# Reading a nanobody interface with a GCN5-related N-acetyltransferase

The target was a GCN5-related N-acetyltransferase from Actinomycetes.

Target sequence: MADRARLLSRYRELVLDELPRQARAEGWVVTADHCFGRIVLDHAVQARWYDVLDRRRSPAFAQLDDDRLAAAVALAERIAAEGDPLLRELDAQSLAWRGKRAGGRARPA

Starting nanobody, numbered sequentially along the chain: QLQLVESGGGLVQAGGSMRLSCAASRNVVGWVLGWHRQAPGKQRELVAKIIALLTNYADSVKGRFTISRDNTKNTVYLQMNSLKVEDTAVYYCAAFDILPNRTYWGQGTQVTVSS

Modelled complex:
């Protein structure tokens, strides 16, 4: 579908390029594209995405159905618009699903 | 919180066109935005929604209605073409915050399609 192709393209633009570039320029809590991928995918599936999607099949975001893919893109757009304060909240929740704290320290119980 | 204000409703003849607008009181980039309608004696139904680039329409309006958004104005639109008498309803703007999964509604605007 044309909408799916556009969503996939928009995901790549945001998660692989725009967000990391903006994050480095502004000093956000995460800056690497794989960190944005983690955050956006975890929220799209509301869990550690490794537990829902097949990590052996690349790319992971292409395994989302249209609704979840649109939600991932919408979240990425929201991060670009709102910046580090929102990103910190999303990162903390993503790490919580994985048993970690922001900054990569050992998780609270 | 979030306030939604609809405008653009009114009386229109069958076959005519009308554009509804809904202005949000705050930034809604990344929110699910939509239009619902409720005809007298019927349940409120989804007409159209938009999330990121993805749009969805009720079968009854496909090809005739177009939802769009302008993030710089925090506004969502419903362009309604080839209007039919059965499109007569109160149209409600809706915004869905998936964090923390809350829906906000406008007060509604009446659309009346005369034959």
């Amino acid at each position: 579908m044309a909408d799916r192709a556009r969503l996939l393209s928009r995901y790549r633009e945001l998660v692989l390029d725009e967000l990391p570039r903006q994050a480095r320029a502004e000093g956000w809590v995460v800056t690497a594209d794989h960190c944005f991928g983690r955050i956006v995918l975890d929220h799209a599936v509301q869990a550690r995405w490794y537990d829902v999607l097949d990590r052996r099949r690349s790319p992971a975001f292409a395994q989302l159905d249209d609704d979840r893919l649109a939600a991932a893109v919408a979240l990425a757009e929201r991060i670009a618009a709102e910046g580090d304060p929102l990103l910190r909240e999303l990162d903390a929740q993503s790490l919580a699903w994985r048993g970690k704290r922001a900054g990569g320290r050992a998780r609270p119980a | 919180q979030l306030q939604l204000v609809e405008s653009g409703g009114g009386l229109v003849q069958a076959g005519g066109s009308m554009r509804l607008s809904c202005a949000a009181s705050r930034n809604v980039v990344g929110w699910v935005l939509g239009w619902h309608r409720q005809a007298p004696g019927k349940q409120r139904e989804l007409v159209a929604k938009i999330i990121a680039l993805l749009t969805n329409y009720a079968d009854s309006v496909k090809g005739r209605f177009t939802i769009s958004r302008d993030n710089t104005k925090n506004t969502v639109y419903l362009q309604m073409n080839s209007l039919k008498v059965e499109d007569t309803a109160v149209y409600y703007c809706a915004a869905f915050d998936i964090l923390p999964n809350r829906t906000y509604w406008g007060q509604g605007t009446q659309v009346t399609v005369s034959s």

Every structure and binding outcome here came from prediction, and nothing was measured.

## CDR1 and CDR2 against the target's helices

The first mutant carried two swaps in the binder: phenylalanine in place of Trp31 in CDR1, and leucine in place of Ile51 in CDR2. Trp31 had only grazed the target's Arg78, while Ile51 had rested on its Ala70, Ala71 and Ala74. The mutant ranked lower than the starting design, which remained the reference, the design to build on and compare against. Leu51 covered the same alanines, but Phe31 made no lasting contact. The smaller ring may have been the cost, though the two swaps were not separated.

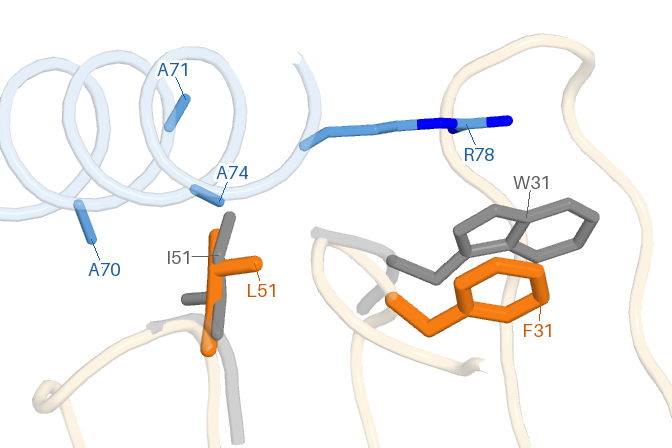
Leucine in place of Ile51 and phenylalanine in place of Trp31, with old side chains gray, new ones orange and the target's Ala70, Ala71, Ala74 and Arg78 blue. In every panel, a dashed line is a polar contact in that particular model; the text follows the consensus of the predictions, so the two can differ.

Next came methionine in place of Gly30, a CDR1 residue that lightly touched the target's Ala74 and Arg78. Predicted affinity was far lower, and the binder could not be placed on the target with confidence. Glycine has no side chain and permits unusual backbone angles, so methionine may have crowded the helix or distorted the loop.

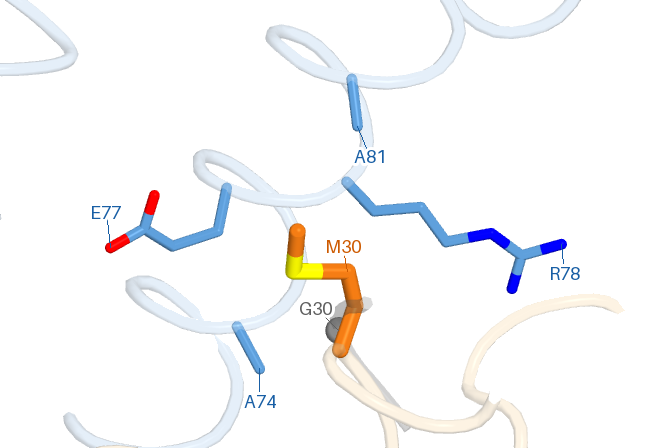
Methionine in place of Gly30, beside the target's Ala74, Glu77, Arg78 and Ala81.

Arginine in place of Val29 in CDR1 was paired with threonine in place of Leu53 in CDR2. Val29 had lain against the target's Glu77 and Ala81, and Leu53 against its Arg6 and Leu7. The modelled interface improved, and this mutant became the reference. Arg29 kept the valine's contacts and added salt bridges to the target's Glu18 and Glu77, despite the like charge of its Arg10 nearby. Thr53 only brushed the target's Asp3, Arg6 and Leu7. The new charge pairs were a plausible source of the gain, but neither swap was tested alone.

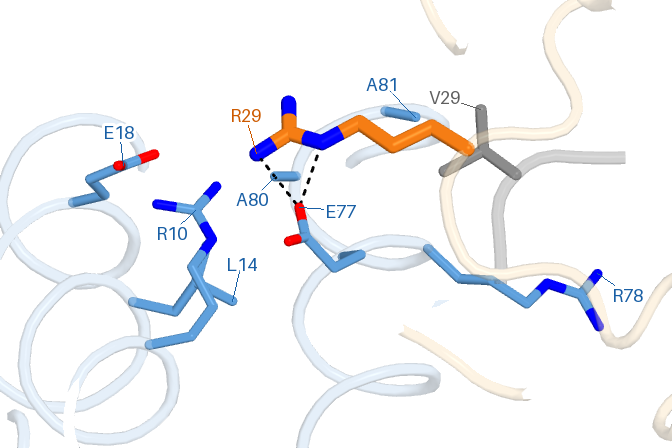
Arginine in place of Val29, among target residues including Arg10, Glu18, Glu77 and Ala81.

## CDR1 and CDR3 around the target's Arg78

Glutamate in place of Trp31 came with phenylalanine in place of Ile98 in CDR3. In the new reference, Trp31 lay against the target's Arg78 and hydrogen-bonded to its Glu82, while Ile98 just reached its Leu75 and Arg78. This mutant ranked far lower and had no reliable binding position. Losing the tryptophan ring or adding bulk in CDR3 could each have contributed.

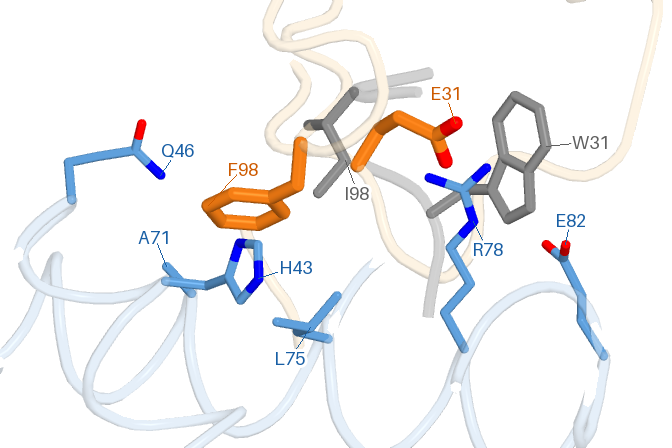
Phenylalanine in place of Ile98 and glutamate in place of Trp31, near the target's His43, Leu75, Arg78 and Glu82.

Another mutant put methionine in place of Arg29 and asparagine in place of Gly30. Arg29 had formed salt bridges with the target's Glu18 and Glu77, and Gly30 had skimmed its Ala74, Glu77 and Arg78. The modelled interface deteriorated sharply, leaving the binder's placement uncertain. Methionine could not replace the charge pairs, and position 30 again had to accommodate a side chain, so either change was a possible cause.

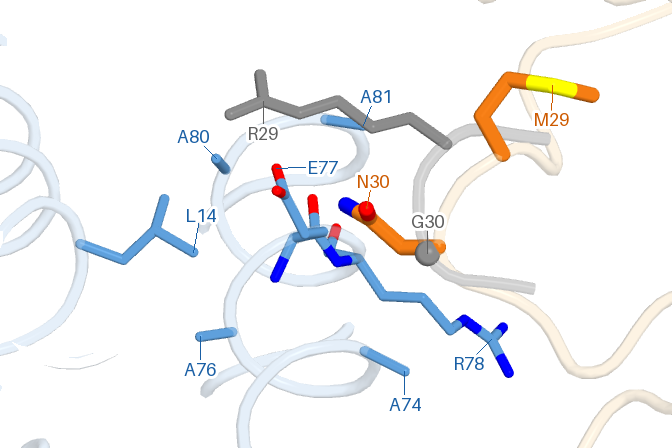
Methionine in place of Arg29 and asparagine in place of Gly30, laid onto the reference's pose near the target's Ala74, Glu77, Arg78 and Ala81.

In CDR3, isoleucine in place of Phe96 accompanied glutamate in place of Asp97. Phe96 had no stable contact with the target, whereas Asp97 formed a salt bridge with its Arg78. Predicted affinity was much lower. Ile96 stayed off the target, Glu97 kept the bridge, and the backbone of the binder's Leu99 gained a hydrogen bond to the same arginine. However, the longer acid also came near the target's Glu82. That repulsion may have mattered, or Phe96 may have been supporting the loop's shape.

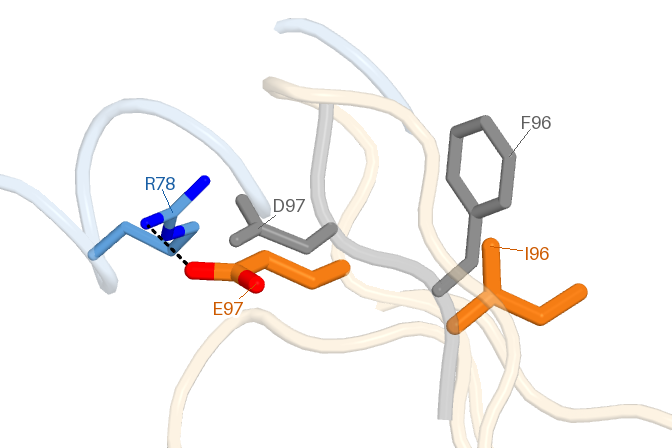
Glutamate in place of Asp97 and isoleucine in place of Phe96, with the target's Arg78.

Tyrosine in place of Trp31 was then tried alone, changing the ring that met the target's Arg78 and Glu82. The mutant ranked far below the reference, and no dependable pose emerged. Tyrosine is also aromatic and can donate a hydrogen bond, but its ring is smaller and its donor sits elsewhere, so the site seemed to favor tryptophan's particular geometry.

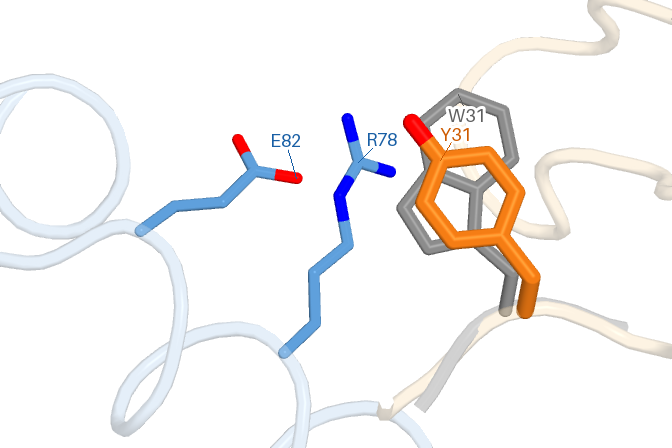
Tyrosine in place of Trp31, beside the target's Arg78 and Glu82.

Glutamate in place of Trp31 was also tested singly, at the same contact with the target's Arg78 and Glu82. Predicted affinity was again far lower, with no settled binding position. An acid might in principle pair with the arginine, but it lacked the broad ring and may have been repelled by the target's Glu82. This swap was therefore damaging even without the earlier change at position 98.

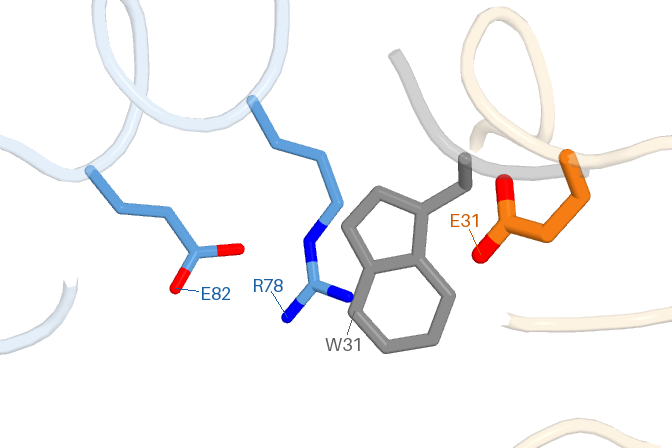
Glutamate in place of Trp31, beside the target's Arg78 and Glu82.

## CDR2 and the target's N-terminal helix

Tyrosine in place of Ile51 was combined with tryptophan in place of Thr53. Ile51 had sat on the target's Ala70, and Thr53 had made only glancing contact with its Asp3, Arg6 and Leu7. The modelled interface deteriorated greatly. Tyr51 reached the target's Ala70 and Ala71, and Trp53 its Arg6, Leu7 and Arg10, but the binder's Ala52 lost its packing against the target's Val73 and Ala74. The two large rings may have lifted the small residue between them off the helix.

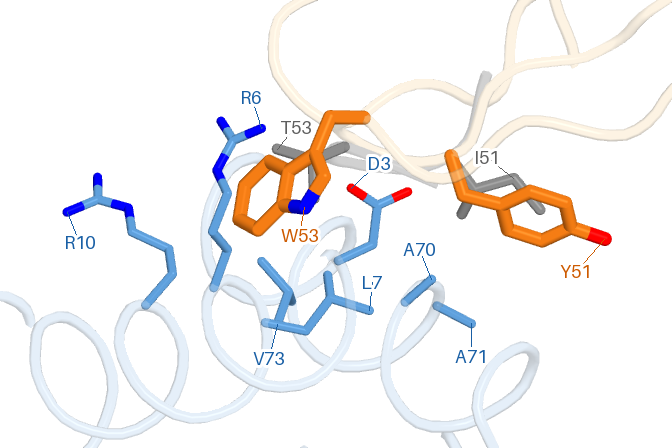
Tryptophan in place of Thr53 and tyrosine in place of Ile51, near the target's Arg6, Leu7, Arg10, Ala70 and Ala71.

A single swap put isoleucine in place of Thr53, at that same loose contact with the target's Asp3, Arg6 and Leu7. This mutant ranked higher and became the reference, now carrying Arg29 and Ile53. The isoleucine packed against the residues that threonine had only brushed. Both side chains branch close to the backbone, but isoleucine is longer and nonpolar, which probably suited the target's leucine and the carbon portions of its charged neighbors.

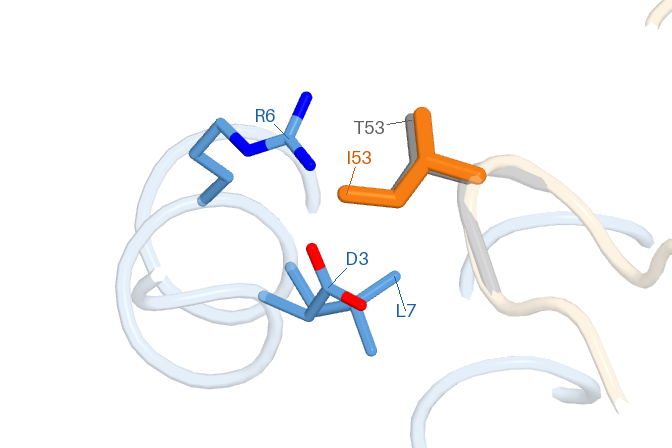
Isoleucine in place of Thr53, against the target's Asp3, Arg6 and Leu7.

## The target's surface from Glu77 to Leu90

Valine in place of Arg29 restored the starting residue, alongside tyrosine in place of Trp31. Arg29 had lain on the target's Glu77 and Ala81, with a salt bridge to the former, and Trp31 had engaged its Arg78 and Glu82. Predicted affinity fell far below that of the reference. Val29 still touched the target's Glu77 and Tyr31 its Arg78, but the salt bridge and the hydrogen bond were gone. Both losses plausibly contributed.

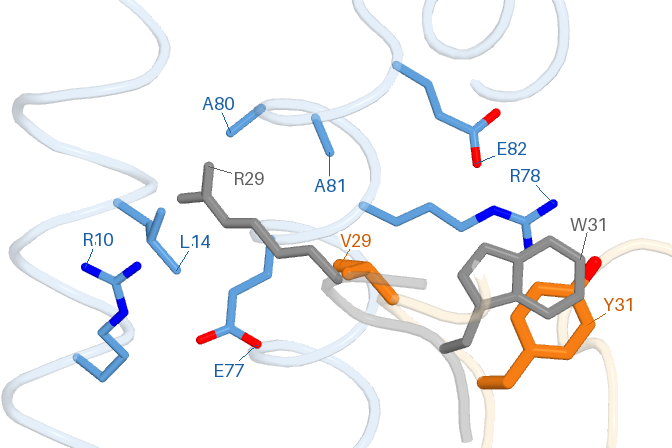
Valine in place of Arg29 and tyrosine in place of Trp31, near the target's Glu77, Arg78, Ala81 and Glu82.

Tyrosine in place of Trp31 next appeared with threonine in place of Pro100 in CDR3. Unlike the tryptophan, which met the target's Arg78 and Glu82, the proline had no steady partner. The pair ranked much lower. Thr100 also stayed clear of the target, while Tyr31 lay against its Arg78 and hydrogen-bonded there instead of to Glu82. CDR3 gained packing against the target's Ala74 and Arg78, but CDR2 lost contacts with its Asp3, Asp66 and Ala74. This suggested that the binder had shifted at the expense of CDR2.

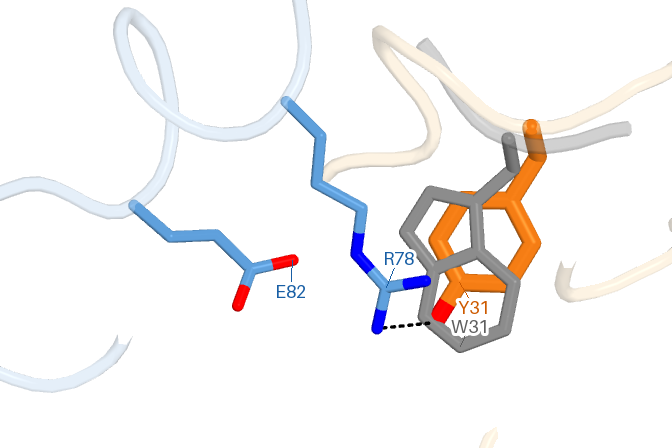
Tyrosine in place of Trp31, with the target's Arg78 and Glu82.

Aspartate in place of Leu99 changed a CDR3 residue that nestled against the target's Leu86, Glu89 and Leu90. The modelled interface deteriorated severely, and no trustworthy pose remained. A short, charged side chain was probably a poor partner for the leucines, and it may also have been repelled by the glutamate.

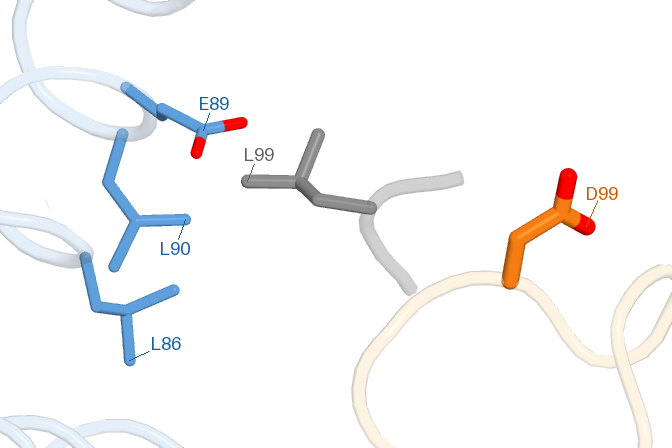
Aspartate in place of Leu99, laid onto the reference's pose beside the target's Leu86, Glu89 and Leu90.

Tyrosine in place of Trp31 was tried alone once more, now in the reference containing Ile53, where the tryptophan still met the target's Arg78 and Glu82. It ranked far lower, and the binder's position was unresolved. Closer packing in CDR2 apparently could not make up for the missing tryptophan.

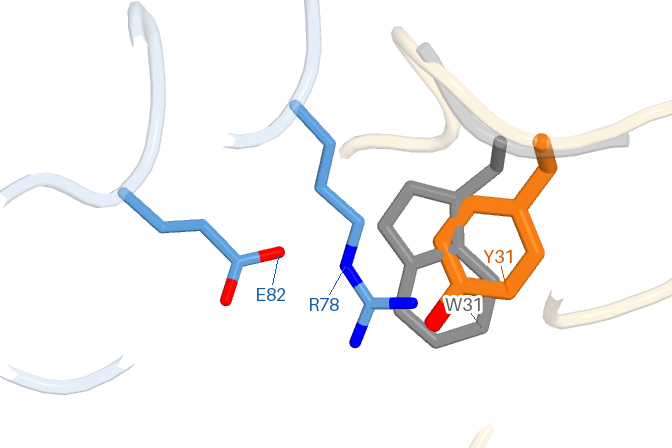
Tyrosine in place of Trp31, next to the target's Arg78 and Glu82.

## Contacts across the three loops

Histidine in place of Asn56 in CDR2 came with isoleucine in place of Leu99 in CDR3. Asn56 had scarcely reached the target's Asp67, and Leu99 had rested on its Leu86, Glu89 and Leu90. Predicted affinity was higher, and both swaps were carried into the reference. His56 formed a hydrogen bond to the target's Asp67, while Ile99 kept the contacts with its Glu89 and Leu90 but not Leu86. Histidine's longer reach may have helped, although neither swap could be credited separately.

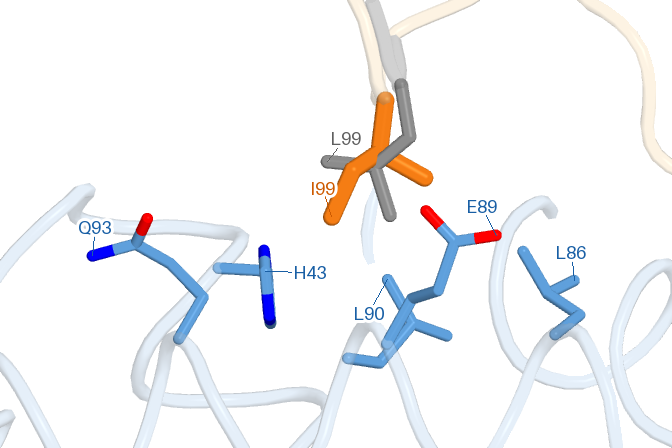
Isoleucine in place of Leu99, near the target's His43, Leu86, Glu89, Leu90 and Gln93.

In CDR1, aspartate in place of Asn27 was joined by asparagine in place of Arg29. Asn27 had grazed the target's Ala81, and Arg29 had formed salt bridges with its Glu18 and Glu77. The mutant ranked lower. Asp27 made the same faint contact as before, while Asn29 only skimmed the target's Glu77, Arg78 and Ala81. A short, neutral side chain at position 29 probably cost both packing and charge pairing, though the added acid may have played a part.

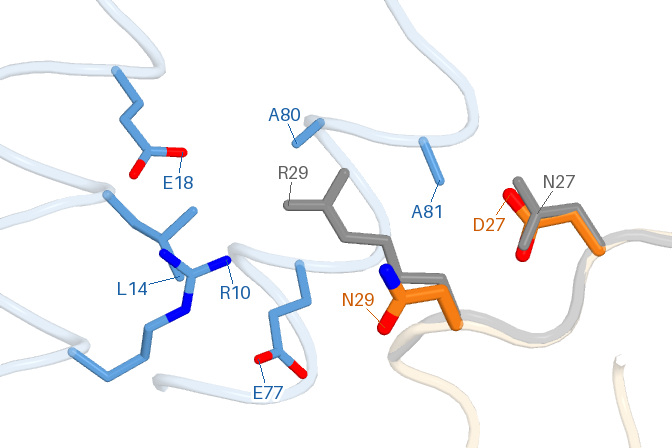
Asparagine in place of Arg29 and aspartate in place of Asn27, near the target's Arg10, Glu18, Glu77 and Ala81.

Phenylalanine in place of Ile53 altered the CDR2 residue lying on the target's Asp3, Arg6 and Leu7. Predicted affinity was essentially unchanged, and the reference kept Ile53. Phe53 covered the same residues. Elsewhere, the binder's Ile51 gained contact with the target's Ala71 and Ile98 with the target's His43, while Leu54 lost its packing against the target's Asp67. The patch seemed to accept either nonpolar shape.

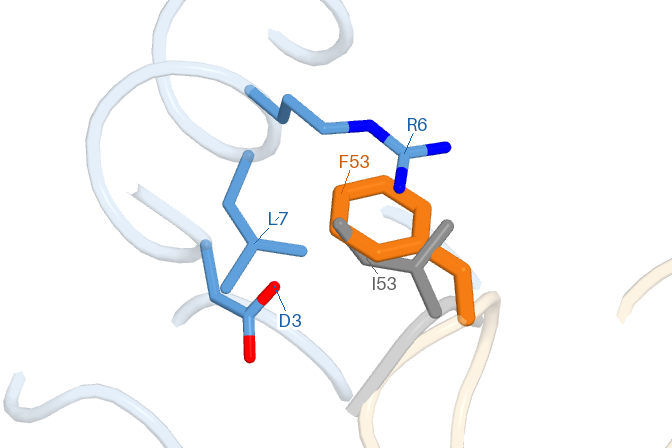
Phenylalanine in place of Ile53, against the target's Asp3, Arg6 and Leu7.

Lysine in place of Trp31 was paired with tryptophan in place of Ile99. Trp31 had engaged the target's Arg78 and Glu82, and Ile99 its Glu89 and Leu90. The modelled interface deteriorated. Lys31 brought a positive charge near the target's Arg78, while Trp99 lay against its His43 and Leu90 and made a backbone hydrogen bond to that arginine. The binder's Asp97 and Ile98 gained packing, but Arg26 lost a salt bridge to the target's Glu82, and Ala52 lost its packing on the target's Ala74. The gains in CDR3 may have only partly offset the repulsion and the losses in the other loops.

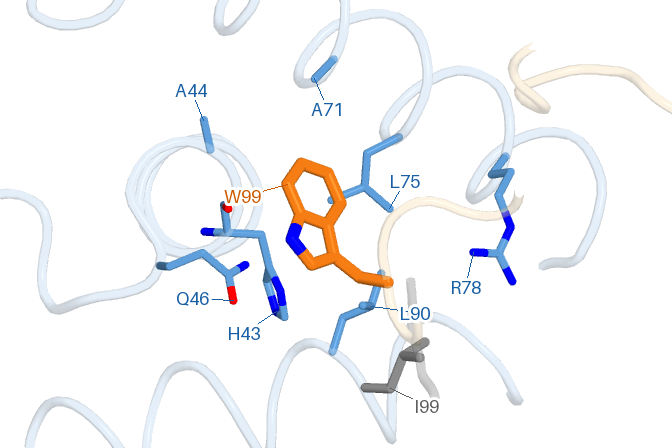
Tryptophan in place of Ile99, among target residues including His43, Leu75, Arg78 and Leu90.

Tyrosine in place of Leu54 changed a CDR2 residue seated on the target's Asp66, Asp67 and Ala70. This mutant ranked far lower. Tyr54 packed against the target's Leu7, Asp66 and Ala70 and hydrogen-bonded to its Asp67, while the binder's His56 lost its own bond to that aspartate. The tyrosine may have displaced the histidine, but the contacts did not explain so large a drop.

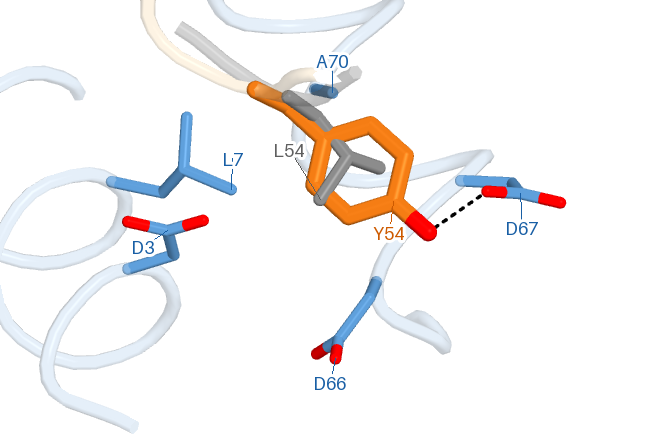
Tyrosine in place of Leu54, near the target's Asp3, Leu7, Asp66, Asp67 and Ala70.

## The whole interface

The best design overall was the reference carrying arginine in place of Val29, isoleucine in place of Leu53, histidine in place of Asn56 and isoleucine in place of Leu99. It ranked far higher than the starting design, and its interface was predicted with confidence.

Final nanobody: QLQLVESGGGLVQAGGSMRLSCAASRNVRGWVLGWHRQAPGKQRELVAKIIAILTHYADSVKGRFTISRDNTKNTVYLQMNSLKVEDTAVYYCAAFDIIPNRTYWGQGTQVTVSS

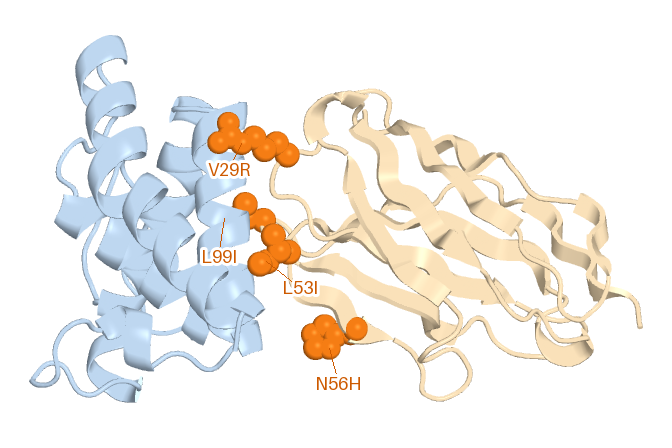
The whole final complex, with the target pale blue, the binder pale orange and the side chains that differ from the start as orange spheres.

The predictions favored a binder that matched the target's charges around Glu77, Arg78 and Glu82. In CDR1, that meant a long, positive side chain at position 29 to reach the target's Glu18 and Glu77, glycine at 30, and tryptophan at 31 to lie on its Arg78 while hydrogen-bonding to its Glu82. The binder's Arg26 and Asp97 added salt bridges to the target's Glu82 and Arg78, respectively.

On either side, the favored contacts were mostly nonpolar. In CDR2, Ile51, Ala52 and Leu54 covered the target's helix from Asp66 to Ala74, with His56 supplying a hydrogen bond to its Asp67. Isoleucine or phenylalanine at position 53 suited the target's N-terminal helix. In CDR3, Ile98 met the target's Leu75, and a branched, nonpolar residue at 99 met its Glu89 and Leu90.

The predictions disfavored every tested replacement of the binder's Trp31 or Gly30, as well as aspartate at 99 and tyrosine at 54. Mutants that removed Arg29, placed large rings at both 51 and 53, or altered Phe96 and Asp97 together also ranked lower, though that evidence came only from paired swaps. Larger side chains often made new contacts while established ones disappeared, and the predictions favored keeping all three loops seated together.